Substitutions in a minibinder directed at a bacterial glycosyl transferase

The target is a bacterial glycosyl transferase, or possibly one domain of it. The site considered here is a largely helical stretch toward the C-terminal end of the chain.

Target sequence: MHKDIDDTIRVYVGVDRSQLLAVPVLEYSIKRHTRAKVEVIPMLDLPVPVPKDPRNSQRTGFSFSRFCIPKLAGYKGKAIYMDADMLVFKDIEELWSLPFDGAKVIVQKEVKFAEHTTQKAGAPKKRKKQCAVMLLDCSRLNWDVEAIVQGLDDESYNYDQLMSELCILDESEVNYGVPFEWNSLEHYDKDTRLIHFTDVTTQPWTSCFNPNGELWFSEVRRMLKDKVLSKEDIKKDIELGYLRPSLMFDICNRNKLPKKFLPVVDKFNSARDKAKGYVAHREVQEAKRIRNKAIKAYEKKLQESQQRQVKSS

Starting binder sequence: REEYRREMREIAQEFERLWYEYYGDDAEFDFDIEEFLDRGDFAFLILMDLVLNNPHGRYFDDFDDLFFFD

This is the structural model for those sequences.
Amino acid sequence: MHKDIDDTIRVYVGVDRSQLLAVPVLEYSIKRHTRAKVEVIPMLDLPVPVPKDPRNSQRTGFSFSRFCIPKLAGYKGKAIYMDADMLVFKDIEELWSLPFDGAKVIVQKEVKFAEHTTQKAGAPKKRKKQCAVMLLDCSRLNWDVEAIVQGLDDESYNYDQLMSELCILDESEVNYGVPFEWNSLEHYDKDTRLIHFTDVTTQPWTSCFNPNGELWFSEVRRMLKDKVLSKEDIKKDIELGYLRPSLMFDICNRNKLPKKFLPVVDKFNSARDKAKGYVAHREVQEAKRIRNKAIKAYEKKLQESQQRQVKSS
Amino acid sequence: REEYRREMREIAQEFERLWYEYYGDDAEFDFDIEEFLDRGDFAFLILMDLVLNNPHGRYFDDFDDLFFFD
């Protein structure tokens, strides 16, 4: 009899309703590549504080959920954070076993394009700390999400300082030990442990045009064959507008077509998706619009205040 | 609507070129996109059937999967 709780790898996944299908696909990919016991915990609908200033709203609807992990873990042991839009190809124990070397978190360093060729790596590649994959020593992190989000409202830091620089920790508390292969931004080769579909406009479930999309479709096909996922689950999310209408075609049929025809088939499916009114990440797009409007209003107010100070002088 | 129909015609022309390249100049390509512009999903199915040339008929396990019905 084994002590499963003490040996269990805990993976907390940042997710919202629009990416729910991505979670079981990620979980399946993690579990089939390891003999370790793994618990995958989607952080859906957590009571995360909402900043009073819309300029600081979560970019993806769940960004602040990672700050809840130490409390969710009882302030004990280790945990892994992952975004949902990933696929794992190697034993997650490699990631779990990374040494903290006195740090409280392990993250990936800033990605340099010259070192890692990615054609569609988006905003995450510009961050000093790549936090889409994190290891956390929950016993040494006394994070309180209420206090952390209050710091945005208090202007102790701004959104980028918090999310891109992880300003709530000193640099000595951060280890840059997550290698590129364990958060490969839109990149796949024989050494890839984890692909991260960072370009929200071309993720396999929202677009016909991801060059690595077949990796994701193949995983879903395997899940369907194993009966751990049903076509009805996928069709339901298509009906709700979370998945592109043509996704079922690619899952069920794309691997049967001659490769020479795939580019034109993808064009057909993309045109049909658009004609059906599909909009990728509709909720995220709306939140971005609201946030940008608030930013513009703030900039106008600041400019008017500066003009008033000049006149007073 | 007019931009969608133009796009579909262009895609069908590209399909025809690939058809002859893949199956040879003597392979018949018996498809007229103008007959199917108002039936978009059927045009796609017909083109896929022509491309696949499957001796067992259609590849598709569930006909509804091809139409993307909500």
């Amino acid at each position: 009899m084994h002590k499963d709780i003490d040996d269990t790898i805990r993976v907390y996944v940042g997710v919202d309703r629009s990416q729910l299908l991505a979670v079981p696909v990620l979980e399946y990919s993690i579990k089939r590549h390891t003999r370790a016991k793994v618990e995958v915990i989607p952080m859906l609908d957590l009571p995360v504080p909402v900043p009073k200033d819309p300029r600081n709203s979560q970019r993806t609807g769940f960004s602040f959920s990672r700050f809840c992990i130490p409390k969710l873990a009882g302030y004990k042991g280790k945990a892994i954070y992952m975004d949902a839009d990933m696929l794992v190809f190697k034993d997650i124990e490699e990631l779990w076993s990374l040494p903290f070397d006195g740090a409280k978190v392990i993250v990936q360093k800033e990605v340099k394009f010259a070192e890692h060729t990615t054609q569609k790596a988006g905003a995450p590649k510009k961050r000093k700390k790549q936090c889409a994959v994190m290891l956390l020593d929950c016993s040494r992190l006394n994070w309180d999400v209420e206090a952390i989000v209050q710091g945005l409202d208090d202007e102790s830091y701004n959104y980028d300082q918090l999310m891109s620089e992880l300003c709530i920790l000193d640099e000595s508390e951060v280890n840059y030990g997550v290698p590129f292969e364990w958060n490969s931004l839109e990149h796949y080769d024989k050494d890839t442990r984890l692909i991260h579909f960072t370009d929200v406009t071309t993720q396999p479930w929202t677009s016909c045009f991801n060059p690595n999309g077949e990796l994701w479709f193949s995983e879903v096909r395997r899940m369907l064959k194993d009966k751990v996922l049903s076509k009805e689950d996928i069709k339901k999310d298509i009906e709700l507008g979370y998945l592109r209408p043509s996704l079922m075609f690619d899952i069920c049929n794309r691997n049967k077509l001659p490769k020479k025809f795939l580019p034109v088939v993808d064009k057909f499916n993309s045109a049909r998706d658009k004609a059906k009114g599909y909009v990728a990440h509709r909720e995220v797009q709306e939140a971005k619009r609201i946030r940008n409007k608030a930013i513009k209003a703030y900039e106008k107010k600041l400019q008017e205040s500066q003009q008033r100070q000049v006149k007073s002088s | 609507r007019e931009e969608y129909r133009r796009e579909m015609r262009e895609i069908a022309q590209e399909f025809e070129r690939l058809w002859y390249e893949y199956y040879g100049d003597d392979a018949e390509f018996d498809f007229d996109i103008e007959e199917f512009l108002d039936r978009g999903d059927f045009a796609f199915l017909i083109l896929m059937d022509l491309v696949l040339n499957n001796p067992h008929g259609r590849y598709f396990d569930d006909f509804d999967d091809l139409f993307f019905f909500d």

All structures and binding outcomes reported here are computed, not measured. The binder has 70 residues, and every residue cited with a higher number belongs to the target. Each mutant is built on the incumbent, the best design up to that point, and compared with it. The first incumbent is the starting design, which cannot be placed on the target with confidence.

1. F67M replaces an aromatic ring in binder helix 3 with a flexible thioether chain. Phe67 has no assignable contacts, since the starting placement is uncertain. With F67M built in, the target is predicted to find the binder an essentially unchanged partner. Met67 makes no consistent contact with the target, which suggests that it offers little to anchor the complex. The starting design remains the incumbent.

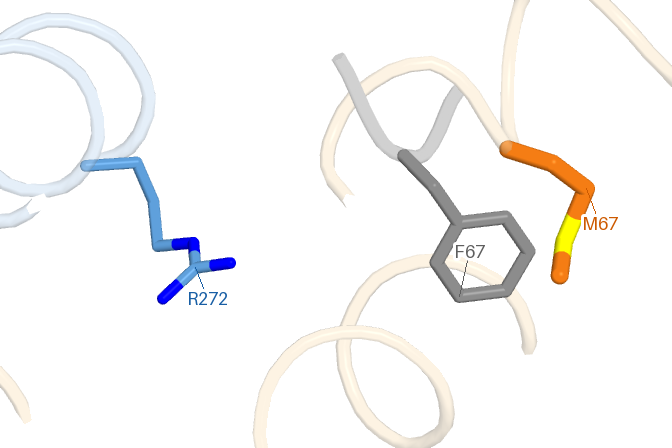
F67M is shown near target Arg272, with the old side chain in gray, the new one in orange and the target in blue. Here and below, any dashes link polar atoms that lie close in one sampled model; the description keeps to bonds found in a majority of the models.

2. F68W enlarges an aromatic residue in the binder's C-terminal loop, where Phe68 likewise has no defined partner. Against the incumbent, the computed outcome is flat for binding. The mutant still lacks a reliable placement, so a larger ring here appears insufficient to establish an interface. The substitution is dropped.

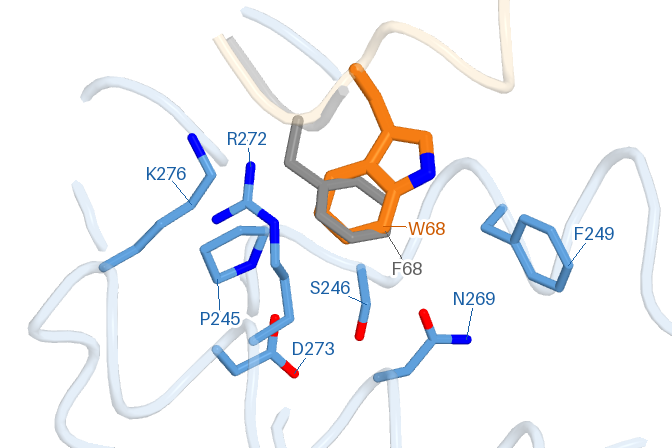
F68W is shown with nearby target residues, including Pro245, Phe249, Arg272 and Lys276.

3. Y22E+N54G puts an acid into binder helix 1 and removes a loop side chain. Neither Tyr22 nor Asn54 has contacts that can be trusted in the incumbent. In this mutant, predicted recognition of the target is better. Glu22 forms a salt bridge with target Lys260 and rests against Phe261, while Gly54 has no persistent partner. The charge pair plausibly helps fix the position of helix 1, although an indirect contribution from the more flexible glycine cannot be excluded. Both substitutions pass into the new incumbent.

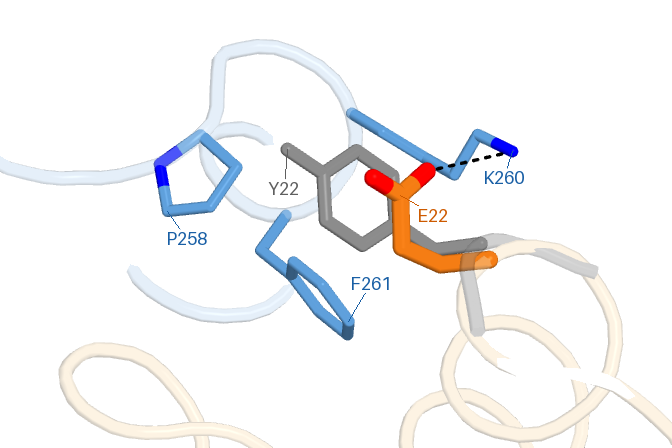
Y22E is shown with target Pro258, Lys260 and Phe261.

4. L47E+L66R converts two binder leucines to charged residues. Leu47, in helix 2, lies against target Phe268; Leu66, in helix 3, contacts Phe249 and makes a backbone hydrogen bond to Asn253. The modelled effect, relative to the incumbent, is to reduce binding. The complex no longer has a dependable arrangement. Charged groups are costly to strip of water and are likely to be poor replacements for leucine against these phenylalanines, but the two effects cannot be separated. Neither substitution is kept.

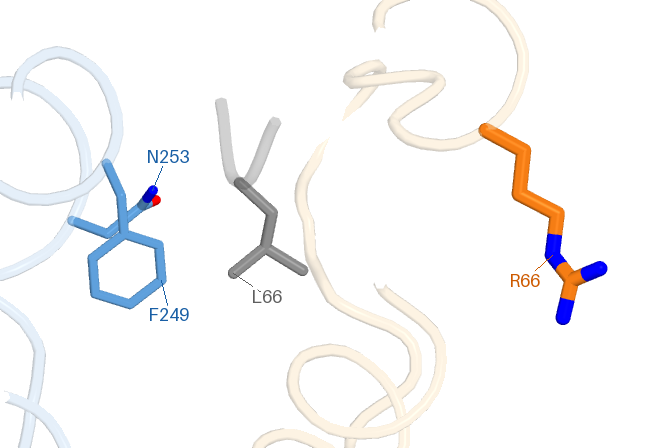
L66R is shown beside target Phe249 and Asn253, with the mutant overlaid on the earlier design's pose.

5. E7R+I11P reverses a charge and introduces a proline, both in binder helix 1. Glu7 only grazes target Ala271, whereas Ile11 sits against Lys267 and Phe268. If both are engineered in, the target is expected to find the binder a far looser partner. The placement again becomes uncertain. Proline lacks the backbone amide hydrogen needed within a helix and may distort this one, while Arg7 brings positive charge toward a lysine-rich surface. Either could be responsible, and the incumbent stands.

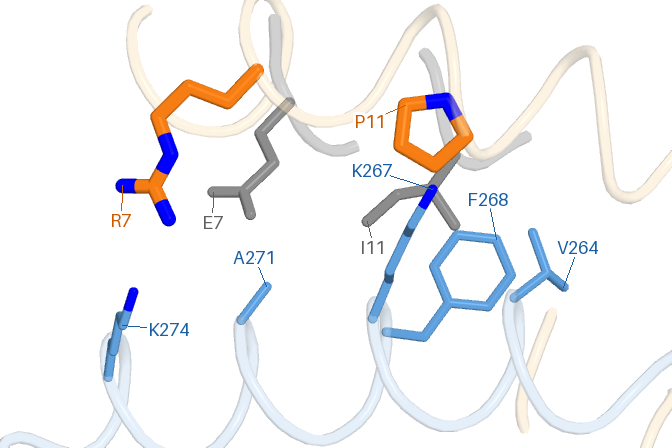
E7R+I11P is shown with target Val264, Lys267, Phe268, Ala271 and Lys274.

6. F44L shrinks a hydrophobic residue in binder helix 2. Phe44 contacts target Phe249, Phe268, Asn269 and Arg272. The computed comparison with the incumbent comes out about level for binding. Leu44 retains the two phenylalanines as partners, but the pose shifts, and both the Leu47 contact with Phe268 and the Leu66 hydrogen bond to Asn253 disappear. The remaining hydrophobic packing may suffice at this stage, though the contacts do not show why the losses cost so little. Phe44 is retained.

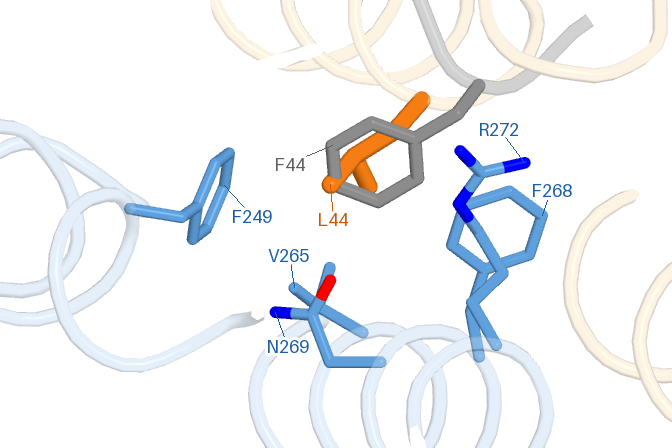
F44L is shown among target Phe249, Val265, Phe268, Asn269 and Arg272.

7. G40P exchanges the most flexible residue for the most constrained one in binder helix 2. Gly40 has no stable contact with the target. Recognition of the target is predicted to be far better in this mutant. Pro40 lies against target Arg272, binder Phe15 gains Val265 and Phe268, and binder Phe44 gains Val265. The Tyr4 contact with Ala271 and the Leu66 hydrogen bond to Asn253 are lost. Proline is often well accommodated near the start of a helix, and here it may stiffen the backbone so that the aromatic residues of both helices seat more fully. The G40P mutant becomes the incumbent.

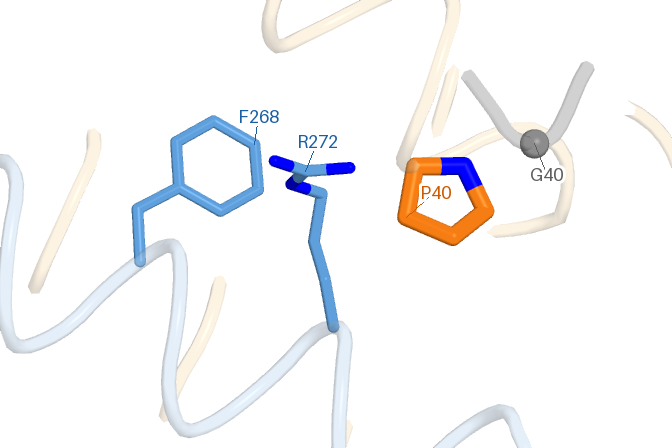
G40P is shown with target Phe268 and Arg272.

8. W19L+F68K removes aromatic rings from binder helix 1 and the C-terminal loop. Trp19 makes only glancing contact with target Phe261, as does Phe68 with Pro245 and Lys276. Relative to the incumbent, the pair does essentially nothing to predicted binding. Leu19 settles against Phe261, and Lys68 brushes Lys231 and Cys252. Elsewhere, binder Phe36 reaches Phe268 and the Leu66 hydrogen bond returns, while Leu47, Met48 and Phe63 lose Phe268, Leu257 and Phe249, respectively. Gains and losses may roughly cancel, and neither old ring was closely engaged in this incumbent. The pair is not carried forward.

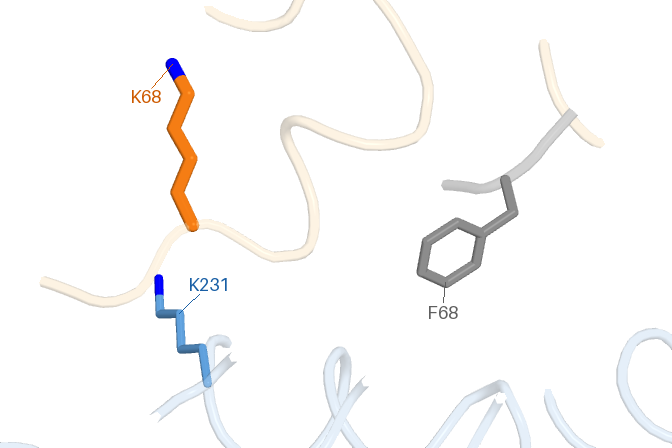
F68K is shown near target Lys231, with the old binder superimposed on the new pose.

9. D41Y+M48Q alters two positions in binder helix 2. Asp41 forms salt bridges with target Arg272 and Lys276, and Met48 nestles among Phe249, Leu257 and Val265. With these substitutions, the target is predicted to find the binder a much looser partner. Tyr41 merely skims Arg272, and Gln48 keeps only Phe249. Binder Phe44 also loses Val265 and Val51 loses Pro258, despite new contacts from Glu22 to Lys260 and from the Phe69 backbone to Lys276. Removing the acid and placing a polar amide in a hydrophobic patch are both probable liabilities, in unknown proportion. The incumbent is unchanged.

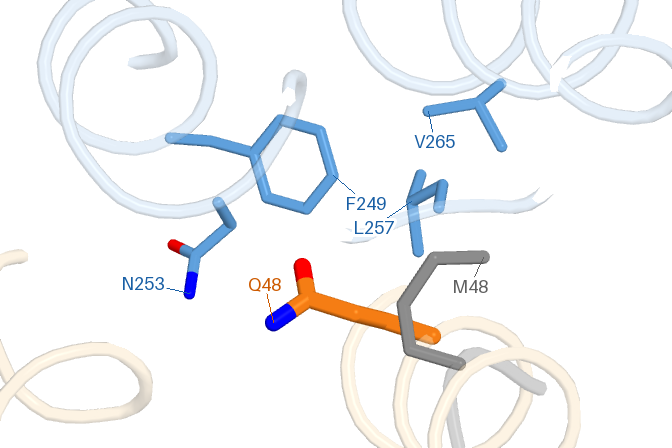
M48Q is shown with target Phe249, Asn253, Leu257 and Val265.

10. Y4I+I11Y swaps an aromatic and a branched side chain along binder helix 1. Tyr4 has marginal contact with target Ala275, and Ile11 lies against Lys267 and Phe268. Set against the incumbent, the computed outcome is positive for binding. Ile4 fits against Lys274 and Ala275, while Tyr11 keeps the partners of Ile11. Salt bridges appear from binder Glu7 to Lys274 and from Glu14 to Lys267, and Ile33 reaches Phe268. The swap may seat the helix so that its acids meet the target's lysines, although neither substitution can be credited alone. Both enter the new incumbent.

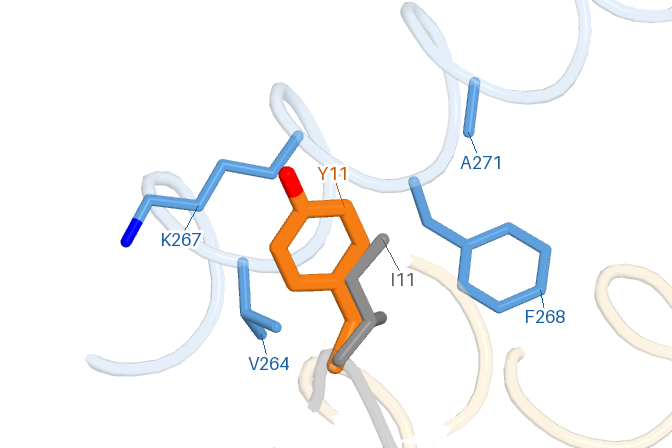
I11Y is shown with target Val264, Lys267, Phe268 and Ala271.

11. W19F reduces the size of an aromatic residue in binder helix 1. In the current incumbent, Trp19 rests against target Phe261. Predicted recognition of the target stays about the same in this mutant. Phe19 makes only slight contact with Phe261. Together with the tolerance of leucine in mutant 8, this suggests that position 19 is peripheral and does not require the large indole ring. Trp19 stays in place.

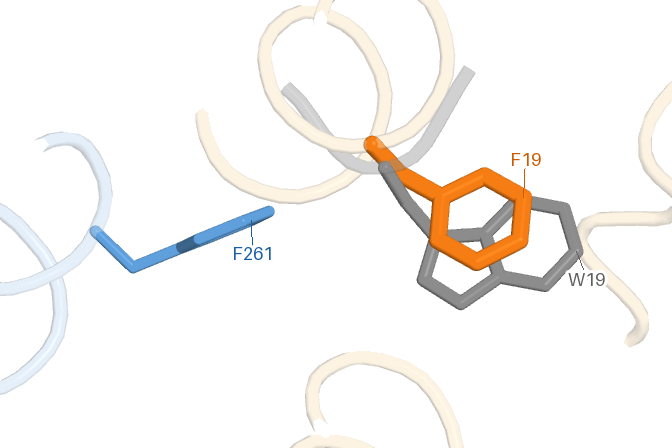
W19F is shown beside target Phe261.

12. E7K reverses a single charge in binder helix 1, where Glu7 now forms a salt bridge with target Lys274. Its modelled effect is to reduce binding sharply relative to the incumbent. Lys7 sits close to the like charge of Lys274, and binder Phe15 loses Val265 and Phe268, although Leu18 gains Val264. Repulsion in place of attraction probably displaces the helix enough to disturb packing two turns away. This agrees with the poor prediction for mutant 5, which also carries a basic residue here. Glu7 is kept.

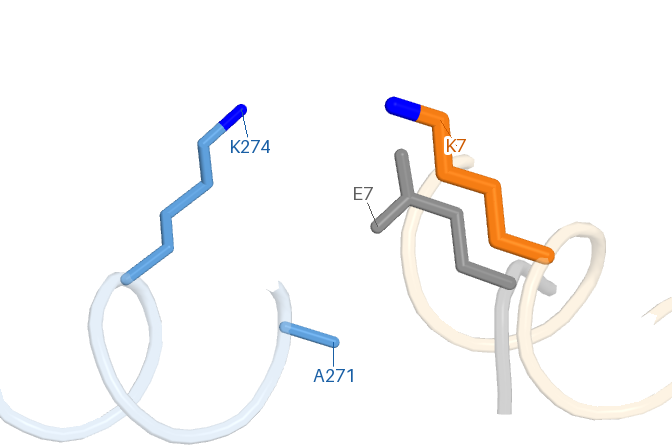
E7K is shown with target Ala271 and Lys274.

13. I4Y+F68M restores the original tyrosine in binder helix 1 and replaces the loop phenylalanine. Ile4 contacts target Lys274 and Ala275, and Phe68 now occupies a patch formed by Lys235, Ile238, Pro245 and Met248. The target is expected to find this mutant a looser partner. Tyr4 lies against Ala271 and Ala275, the salt bridge between binder Glu7 and Lys274 is lost, and Met68 retains only Lys235. That bridge appeared with Ile4 and disappears with Tyr4, suggesting that the bulkier residue interferes with it. Reduced packing at position 68 may also contribute, now that Phe68 is more engaged than when earlier replacements were tolerated. Neither substitution is adopted.

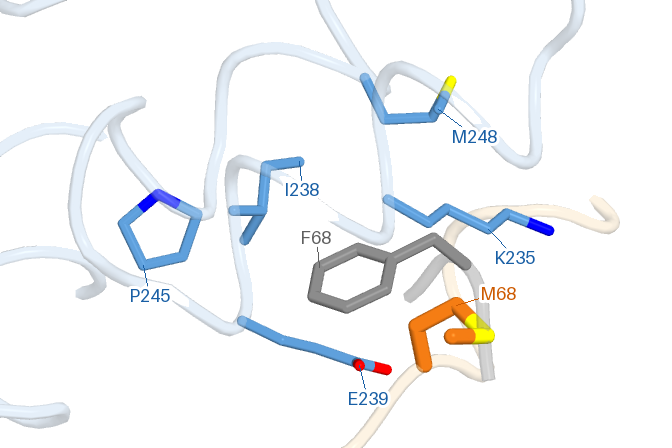
F68M is shown with target Lys235, Ile238, Glu239, Pro245 and Met248.

14. Y11F+L52F removes a hydroxyl from binder helix 1 and enlarges a residue in helix 2. Tyr11 contacts target Lys267 and Phe268, and Leu52 contacts Leu257. Compared with the incumbent, the computed result is negative for binding. Phe11 adds Val264 and Phe52 adds Lys256 to the existing partners, but binder Ile33 loses Phe268 and Met48 loses Leu257. The ring at position 52 may crowd its neighbor Met48, though a cost from the missing hydroxyl is also possible. The incumbent is retained.

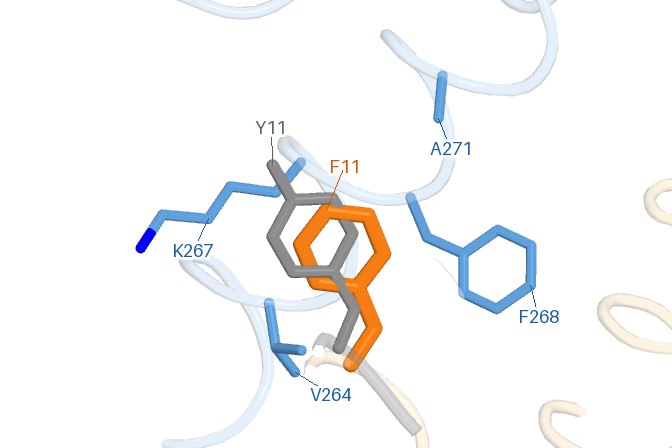
Y11F is shown with target Val264, Lys267, Phe268 and Ala271.

15. L52F+F69D combines the same helix 2 substitution with an acid in the binder's C-terminal loop. Leu52 lies against target Leu257, and Phe69 has no lasting contact. In this mutant, predicted recognition of the target is poorer. Phe52 again meets Lys256 and Leu257, while Asp69 only brushes Lys235. Binder Leu18 gains Val264 and Phe67 gains Phe249, but Phe15 loses Phe268, Leu66 loses Phe249, and Met48 again loses Leu257. The recurring loss at Met48 points to crowding by Phe52, although L52F is never tested alone. Both substitutions are discarded.

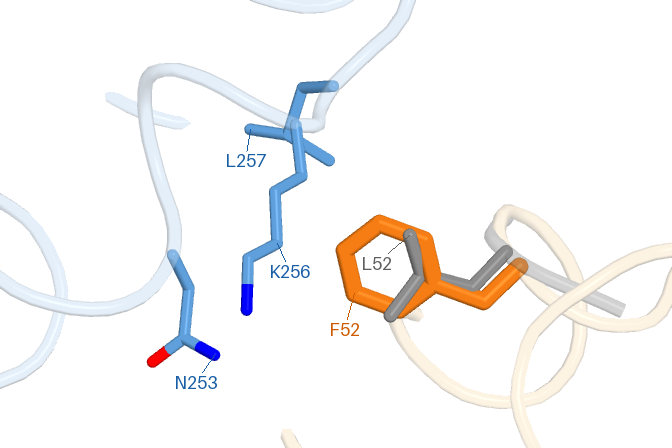
L52F is shown with target Asn253, Lys256 and Leu257.

The best design overall is mutant 10, which carries Y4I+I11Y+Y22E+G40P+N54G relative to the start. It is predicted to bind far better than the starting design, and its modelled interface is confident.

Final binder sequence: REEIRREMREYAQEFERLWYEEYGDDAEFDFDIEEFLDRPDFAFLILMDLVLNGPHGRYFDDFDDLFFFD

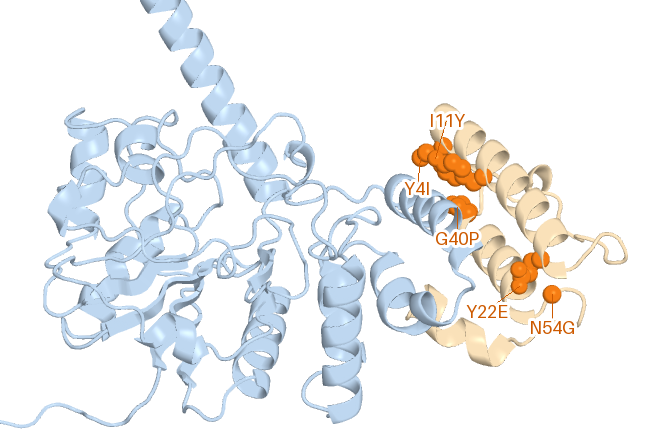
The whole final complex is shown with the target in pale blue, the binder in pale orange and the side chains that differ from the start as orange spheres.

The predictions favor a binder that covers the target's hydrophobic surface at Phe249, Leu257, Phe261, Val264, Val265 and Phe268 with nonpolar side chains. Binder Phe15, Phe44 and Met48 lie at the center, supported by Met8, Tyr11, Leu18, Ile33, Leu47, Val51, Leu52 and Leu66, while Phe68 covers the patch around Ile238 and Met248. Position 19 tolerates smaller hydrophobic residues, and position 44 tolerates leucine in an earlier design.

Around this core, the predictions favor acids facing the target's basic residues: Glu7 opposite Lys274, Glu14 opposite Lys267, Glu21 and Glu22 opposite Lys260, Asp41 opposite Arg272 and Lys276, and Asp65 opposite Lys231. Proline at position 40 gives the clearest predicted gain from a single substitution, probably through backbone shape since it is not among the final close contacts, and isoleucine at position 4 with tyrosine at position 11 is the preferred pairing on helix 1.

The clearest feature to avoid is a positive charge at position 7. On the weaker evidence of paired substitutions, the predictions also disfavor proline at position 11, charged or polar residues at positions 47, 48 and 66, loss of the acid at position 41, and bulky rings at positions 4 and 52.